# Fitting a nanobody to a rhodanese-like protein

One arginine stands out on this helical patch of a rhodanese-like domain-containing protein from Saprospirales: four residues of the starting nanobody's CDR3 loop gather around it.

Target sequence: MANKAEQCPVSRWQLLKGLLNNLSPEAFRQVIATQPGITVIDVRTAEEFAANHIDGAINIDYLALDFLDCIEKLDPQRTYLVYCRSGRRSVRAATLMRNGGFKAVYHLDGGYANWDGEIPLSS

Starting nanobody: QVQLQESGGGLVQAGGSLRLSCAASGTTLSNFVVGWYRQAPGKERELVAGINSSGYTFYADSVKSRFTISRDNAKNTVYLQMNSLKPEDTAVYYCAAVSERDLDKLYWGQGTQVTVSS

All structures and effects on binding here come from computation, not measurement. Numbering runs sequentially along each chain, and residues are the nanobody's unless marked as the target's.

The arginine is target R12. Nearby, the nanobody's framework meets target S11 and Q14, CDR1 and CDR2 cover target L15 and L19, and CDR3 extends to target R92 and N99. Each mutant is made from, and compared with, the incumbent, the best design so far.

## Mutant 1: V33->I, E100->L

V33 in CDR1 rests on target L15 and L19, while the backbone of E100 in CDR3 hydrogen-bonds to target N99. What does more hydrocarbon do here?

Result: The pair is predicted to strengthen binding, and this mutant becomes the incumbent. I33 touches target L15 and N99. L100 and N52 also settle against that asparagine, and S53 hydrogen-bonds to it. Enclosing it probably helps, though neither edit can claim the credit alone.

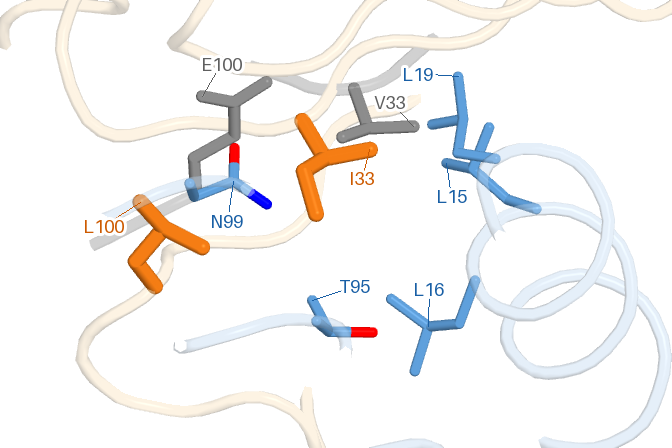
V33->I and E100->L near target L15 and N99, with old side chains gray, new ones orange and target residues blue. In every panel, a dashed line is a polar contact in that particular model; the text counts only contacts that most of the models share.

## Mutant 2: G50->R, L106->F

G50 in CDR2 grazes target L15 and L19, and L106 in CDR3 lies against target S11 and R12. How do larger residues fare?

Result: They are predicted to weaken binding greatly. No reliable pose emerges, so crowding of the target leucines by arginine is only a guess.

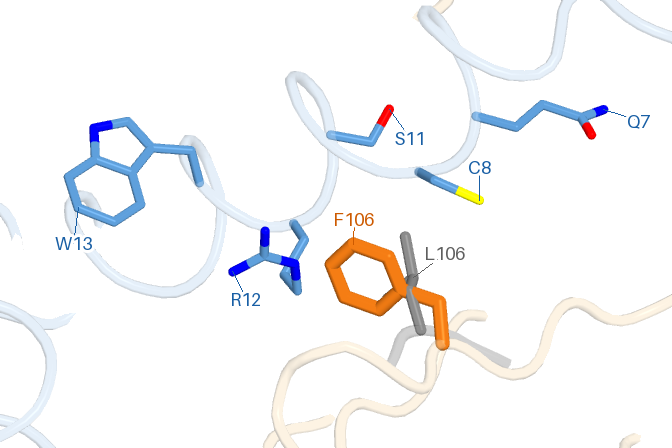
L106->F, overlaid on the earlier pose, beside target S11 and R12.

## Mutant 3: I33->A, S53->Y

I33 contacts target L15 and N99, and S53 in CDR2 hydrogen-bonds to the latter through backbone and side chain. What if one shrinks and the other grows?

Result: Binding is predicted to weaken sharply. A33 only skims the target leucines, and Y53 still bonds to target N99, but no longer through its backbone. Either loss could matter.

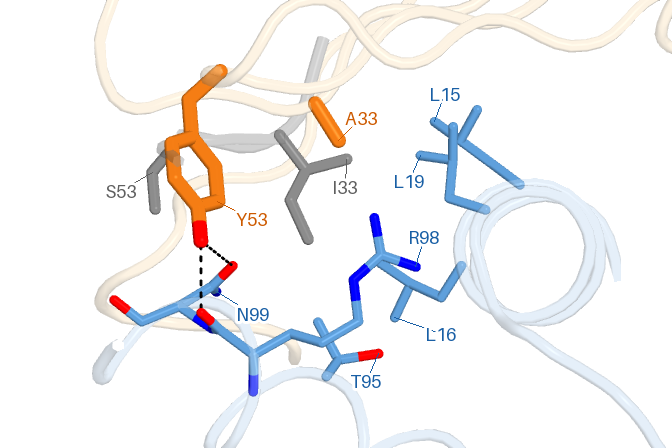
I33->A and S53->Y with target L15, L19 and N99.

## Mutant 4: G50->F, S54->W, D104->R

G50 borders the target leucines, S54 in CDR2 hydrogen-bonds to the backbone of target R98, and D104 in CDR3 forms salt bridges with target R12 and R92. What follows from two aromatics and a charge reversal?

Result: Predicted binding weakens severely, with no dependable pose. Repulsion between arginines is plausible, as is crowding.

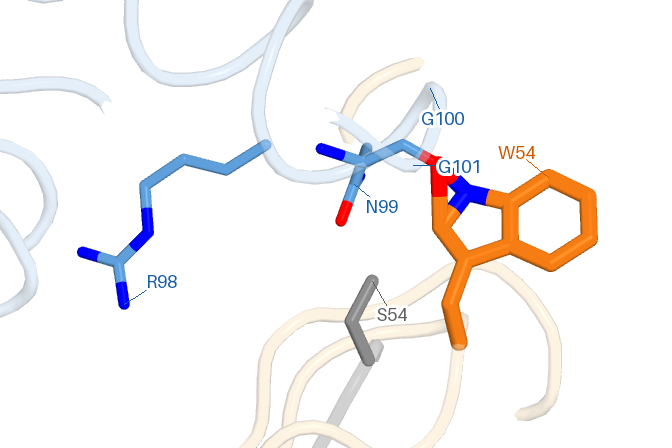
S54->W near target R98 and N99.

## Mutant 5: L100->E, K105->P

In CDR3, L100 leans on target N99, and K105 hardly reaches target R12. What happens when glutamate returns alongside a proline?

Result: This is predicted to weaken binding. E100 regains its backbone bond to target N99, but N52 and S53 lose their hold there. That suggests leucine supports the CDR2 contacts, although proline may contribute to the decline.

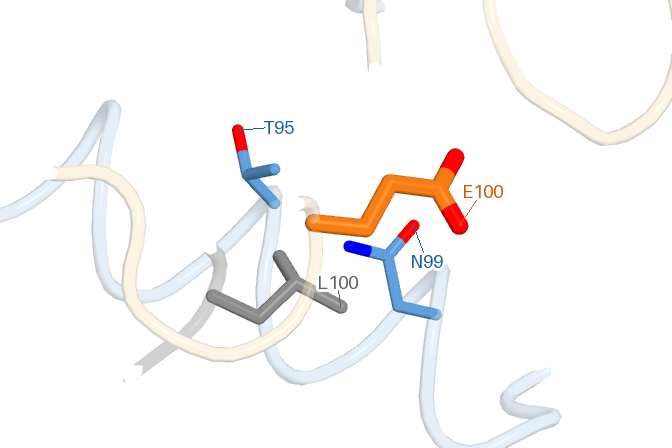
L100->E beside target T95 and N99.

## Mutant 6: I33->F, G50->Y, D104->Y

I33 touches target L15 and N99, G50 skims the target leucines, and D104 pairs with target R12 and R92. Do aromatic rings suit these positions?

Result: Together they are predicted to weaken binding drastically. Without a trustworthy pose, contacts cannot tell us why.

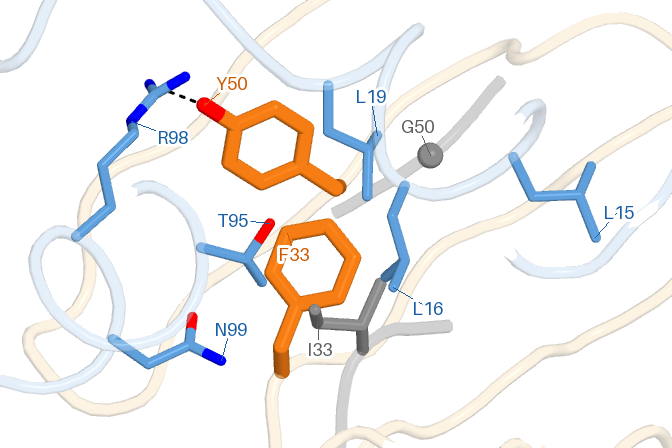
I33->F and G50->Y near target L15, L19 and N99.

## Mutant 7: D104->Q

D104 bridges target R12 and R92. Can neutral glutamine stand in?

Result: The edit is predicted to weaken binding. Q104 bonds to target R12 through its backbone, but both salt bridges vanish. Since this edit comes alone, the negative charge probably matters.

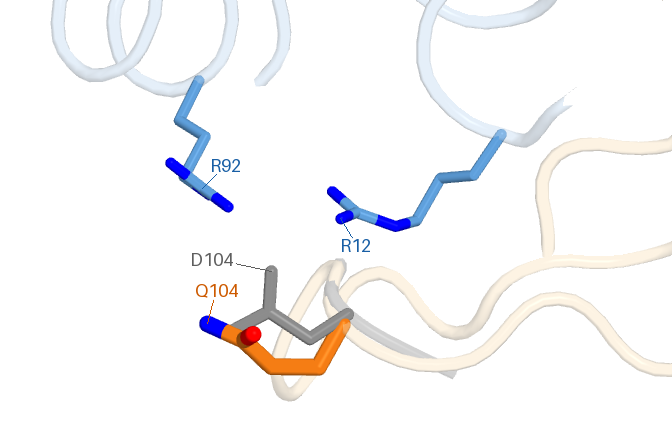
D104->Q with target R12 and R92.

## Mutant 8: N52->Q, S54->N, L106->Y

N52 in CDR2 touches target N99, S54 bonds to the backbone of target R98, and L106 meets target S11 and R12. What if each grows?

Result: A large weakening of binding is predicted. N54 keeps the bond, but Q52 makes only glancing contact, S53 loses its backbone bond to target N99, and Y106 leaves target S11. The extra length may spoil a close fit.

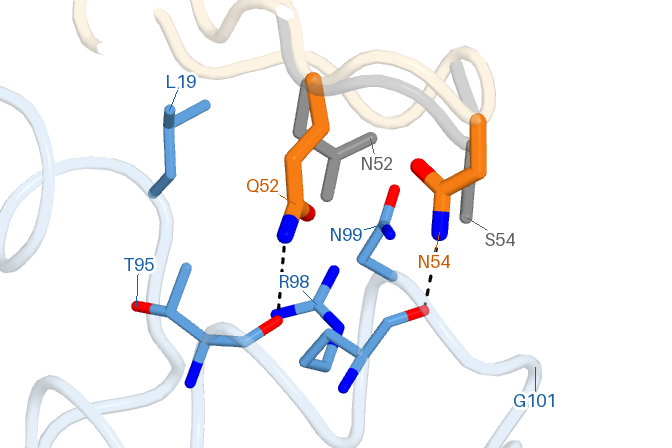
N52->Q and S54->N near target R98 and N99.

## Mutant 9: S54->V

S54 hydrogen-bonds to the backbone of target R98. How does valine, which has no hydroxyl, compare?

Result: Valine is predicted to strengthen binding and joins I33 and L100 in the new incumbent. V54 gives up the bond and nestles against target N99. That packing may be worth more than a hydrogen bond for which water competes.

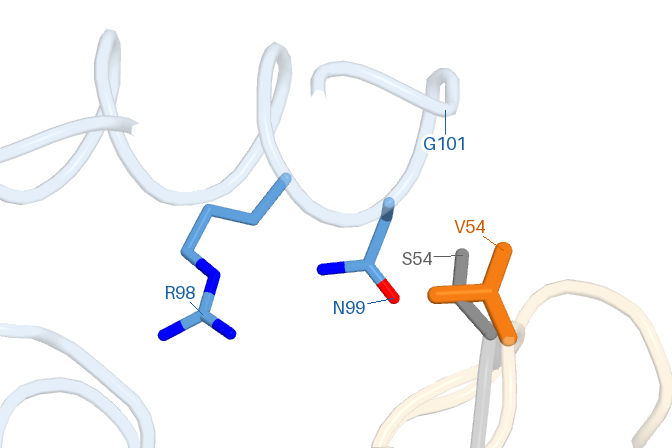
S54->V beside target R98 and N99.

## Mutant 10: G35->Q, G50->S, A96->T

G35 in CDR1, G50 in CDR2 and A96 in CDR3 all brush target L15. What do larger, polar residues do there?

Result: They are predicted to weaken binding markedly, and the pose is uncertain. Perhaps the leucine needs the room that small residues leave.

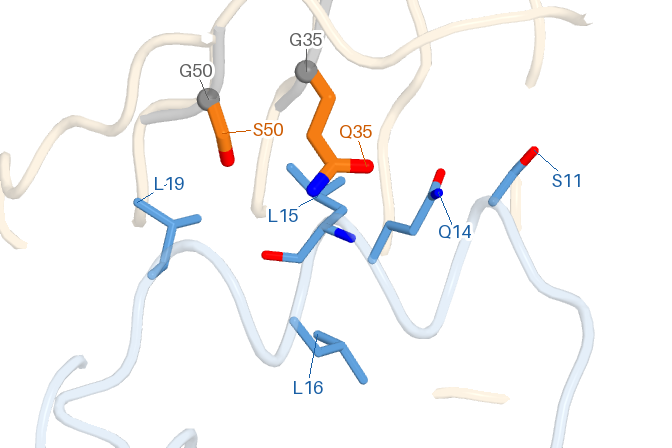
G50->S and G35->Q, overlaid on the earlier pose, near target L15 and L19.

## Mutant 11: S53->F, K105->R

S53 hydrogen-bonds to target N99, and K105 grazes target R12. What comes of a ring at one and a different positive side chain at the other?

Result: Modelled binding weakens greatly. F53 lies against target N99 without hydrogen bonds, while R105 stays peripheral. The missing bonds are the likelier cause, though the edits are not separated.

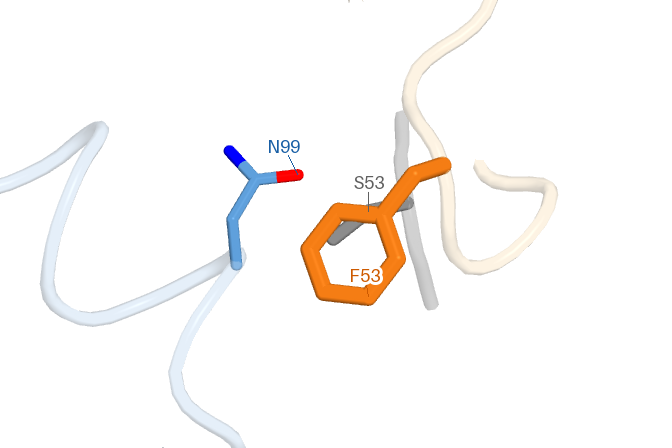
S53->F beside target N99.

## Mutant 12: S53->E, T57->S

In CDR2, S53 bonds to target N99, and T57 scarcely meets target L19. How do glutamate and serine serve?

Result: The combination is predicted to weaken binding substantially. E53 finds no lasting partner, S57 remains marginal, and I33, N52 and V54 all lose target N99. Position 53 seems to help hold that cluster together.

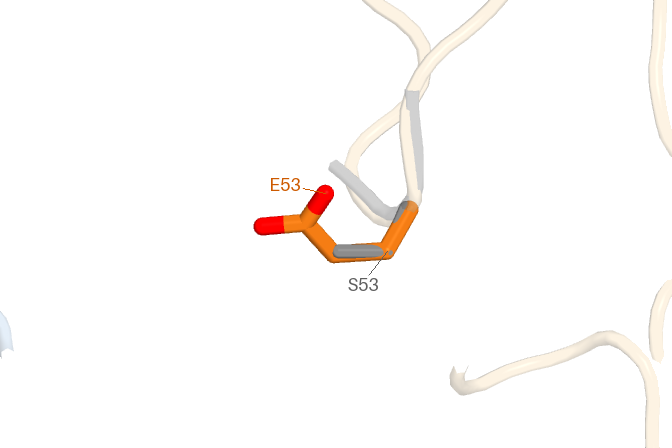
S53->E, with the old binder overlaid on the new pose and no target residue near enough to draw.

## Mutant 13: N52->Y

N52 sits against target N99. What does tyrosine's longer reach bring?

Result: It is predicted to weaken binding considerably. Y52 bonds to the backbone of target L19 and touches target L19, R98 and N99, but the pose shifts. I33 loses its packing, and framework Y37 its bond to target S11. The local gains apparently cost the wider fit.

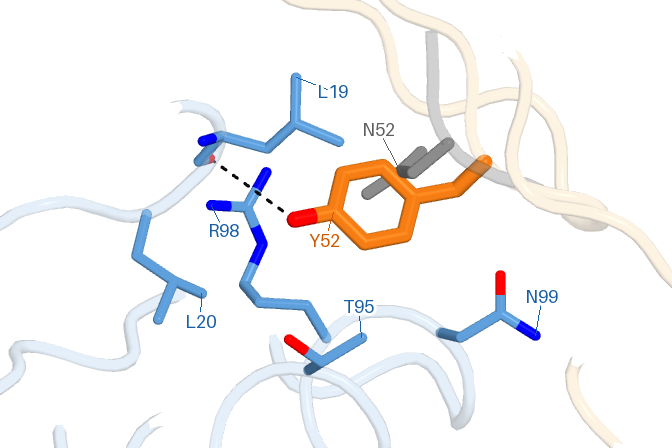
N52->Y among target L19, R98 and N99.

## Mutant 14: N52->D, S53->T, F58->L

N52 and S53 engage target N99, while F58, also in CDR2, covers target G18 and L19. What do an added charge, an extra methyl and a smaller hydrophobe amount to?

Result: Binding is predicted to strengthen, so all three pass into the incumbent. Each keeps its predecessor's contacts, while L103 gains target L16 and I33 loses target N99. Threonine's hydroxyl presumably preserves serine's role, but the contacts do not clearly explain the gain.

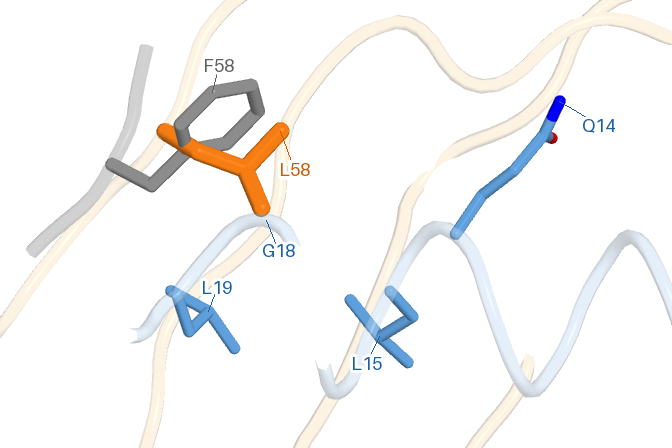
F58->L near target G18 and L19.

## Mutant 15: G35->Y

G35 only brushes target L15. What if tyrosine extends into that space?

Result: This edit is predicted to weaken binding steeply. Y35 contacts target L15 and L19 and bonds to the former's backbone, yet I33 loses target L15 and Y37 loses target S11. The ring probably displaces its neighbours.

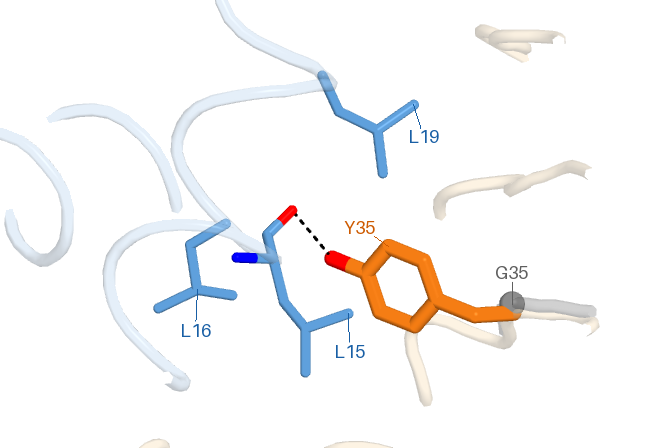
G35->Y with target L15, L16 and L19.

## Mutant 16: L100->D

L100 rests on target N99. Does aspartate suit this polar partner?

Result: Aspartate is predicted to weaken binding. D100 hardly reaches target L96 and N99, and D52 loses contact with the latter. As with glutamate earlier, an acid seems to support this cluster less well than leucine.

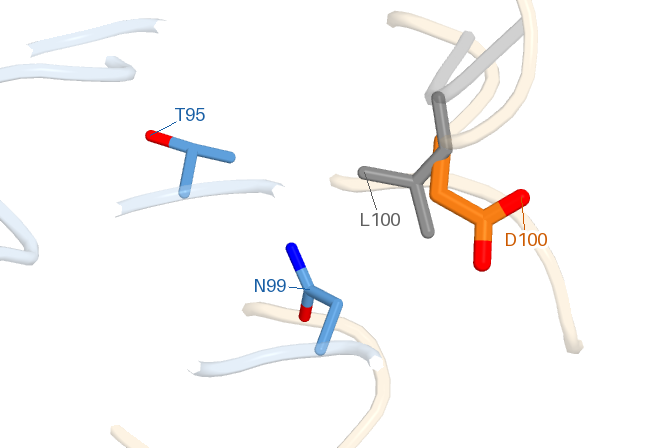
L100->D near target T95 and N99.

## What this target wants

The best design is mutant 14, predicted to bind far more strongly than the start. It carries V33->I, N52->D, S53->T, S54->V, F58->L and E100->L.

Final nanobody: QVQLQESGGGLVQAGGSLRLSCAASGTTLSNFIVGWYRQAPGKERELVAGIDTVGYTLYADSVKSRFTISRDNAKNTVYLQMNSLKPEDTAVYYCAAVSLRDLDKLYWGQGTQVTVSS

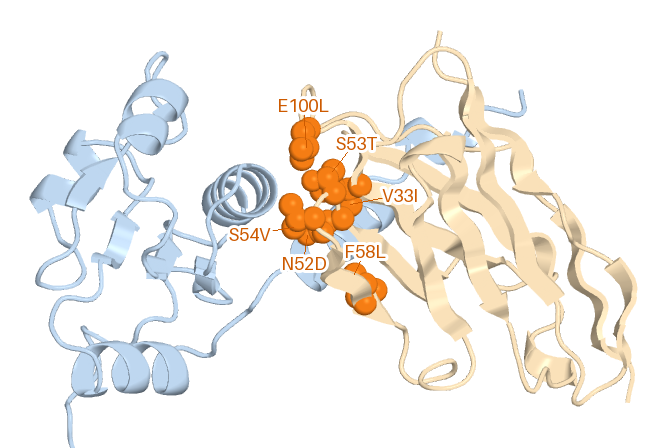
The final complex, with the target pale blue, the nanobody pale orange and changed side chains as orange spheres.

Around target N99, the predictions favor a compact residue at 52, a small hydroxyl-bearing one at 53, and aliphatic side chains at 54 and 100. Against target R12 and R92, they favor a negative charge at 104. Aliphatic I33 and L58 cover the target's stretch from L15 to L19, and L106 meets target S11 and R12. Y37, L47, Y56, L103 and W108 complete the interface, though their preferences are untested.

The predictions discourage tyrosine at 35 or 52, neutralizing 104, and an acid at 100. Enlarging G50 or putting a ring or acid at 53 also looks unfavorable, although those edits always come with others. Overall, the predictions favor modest side chains that preserve the surrounding contacts over bulky ones that add their own.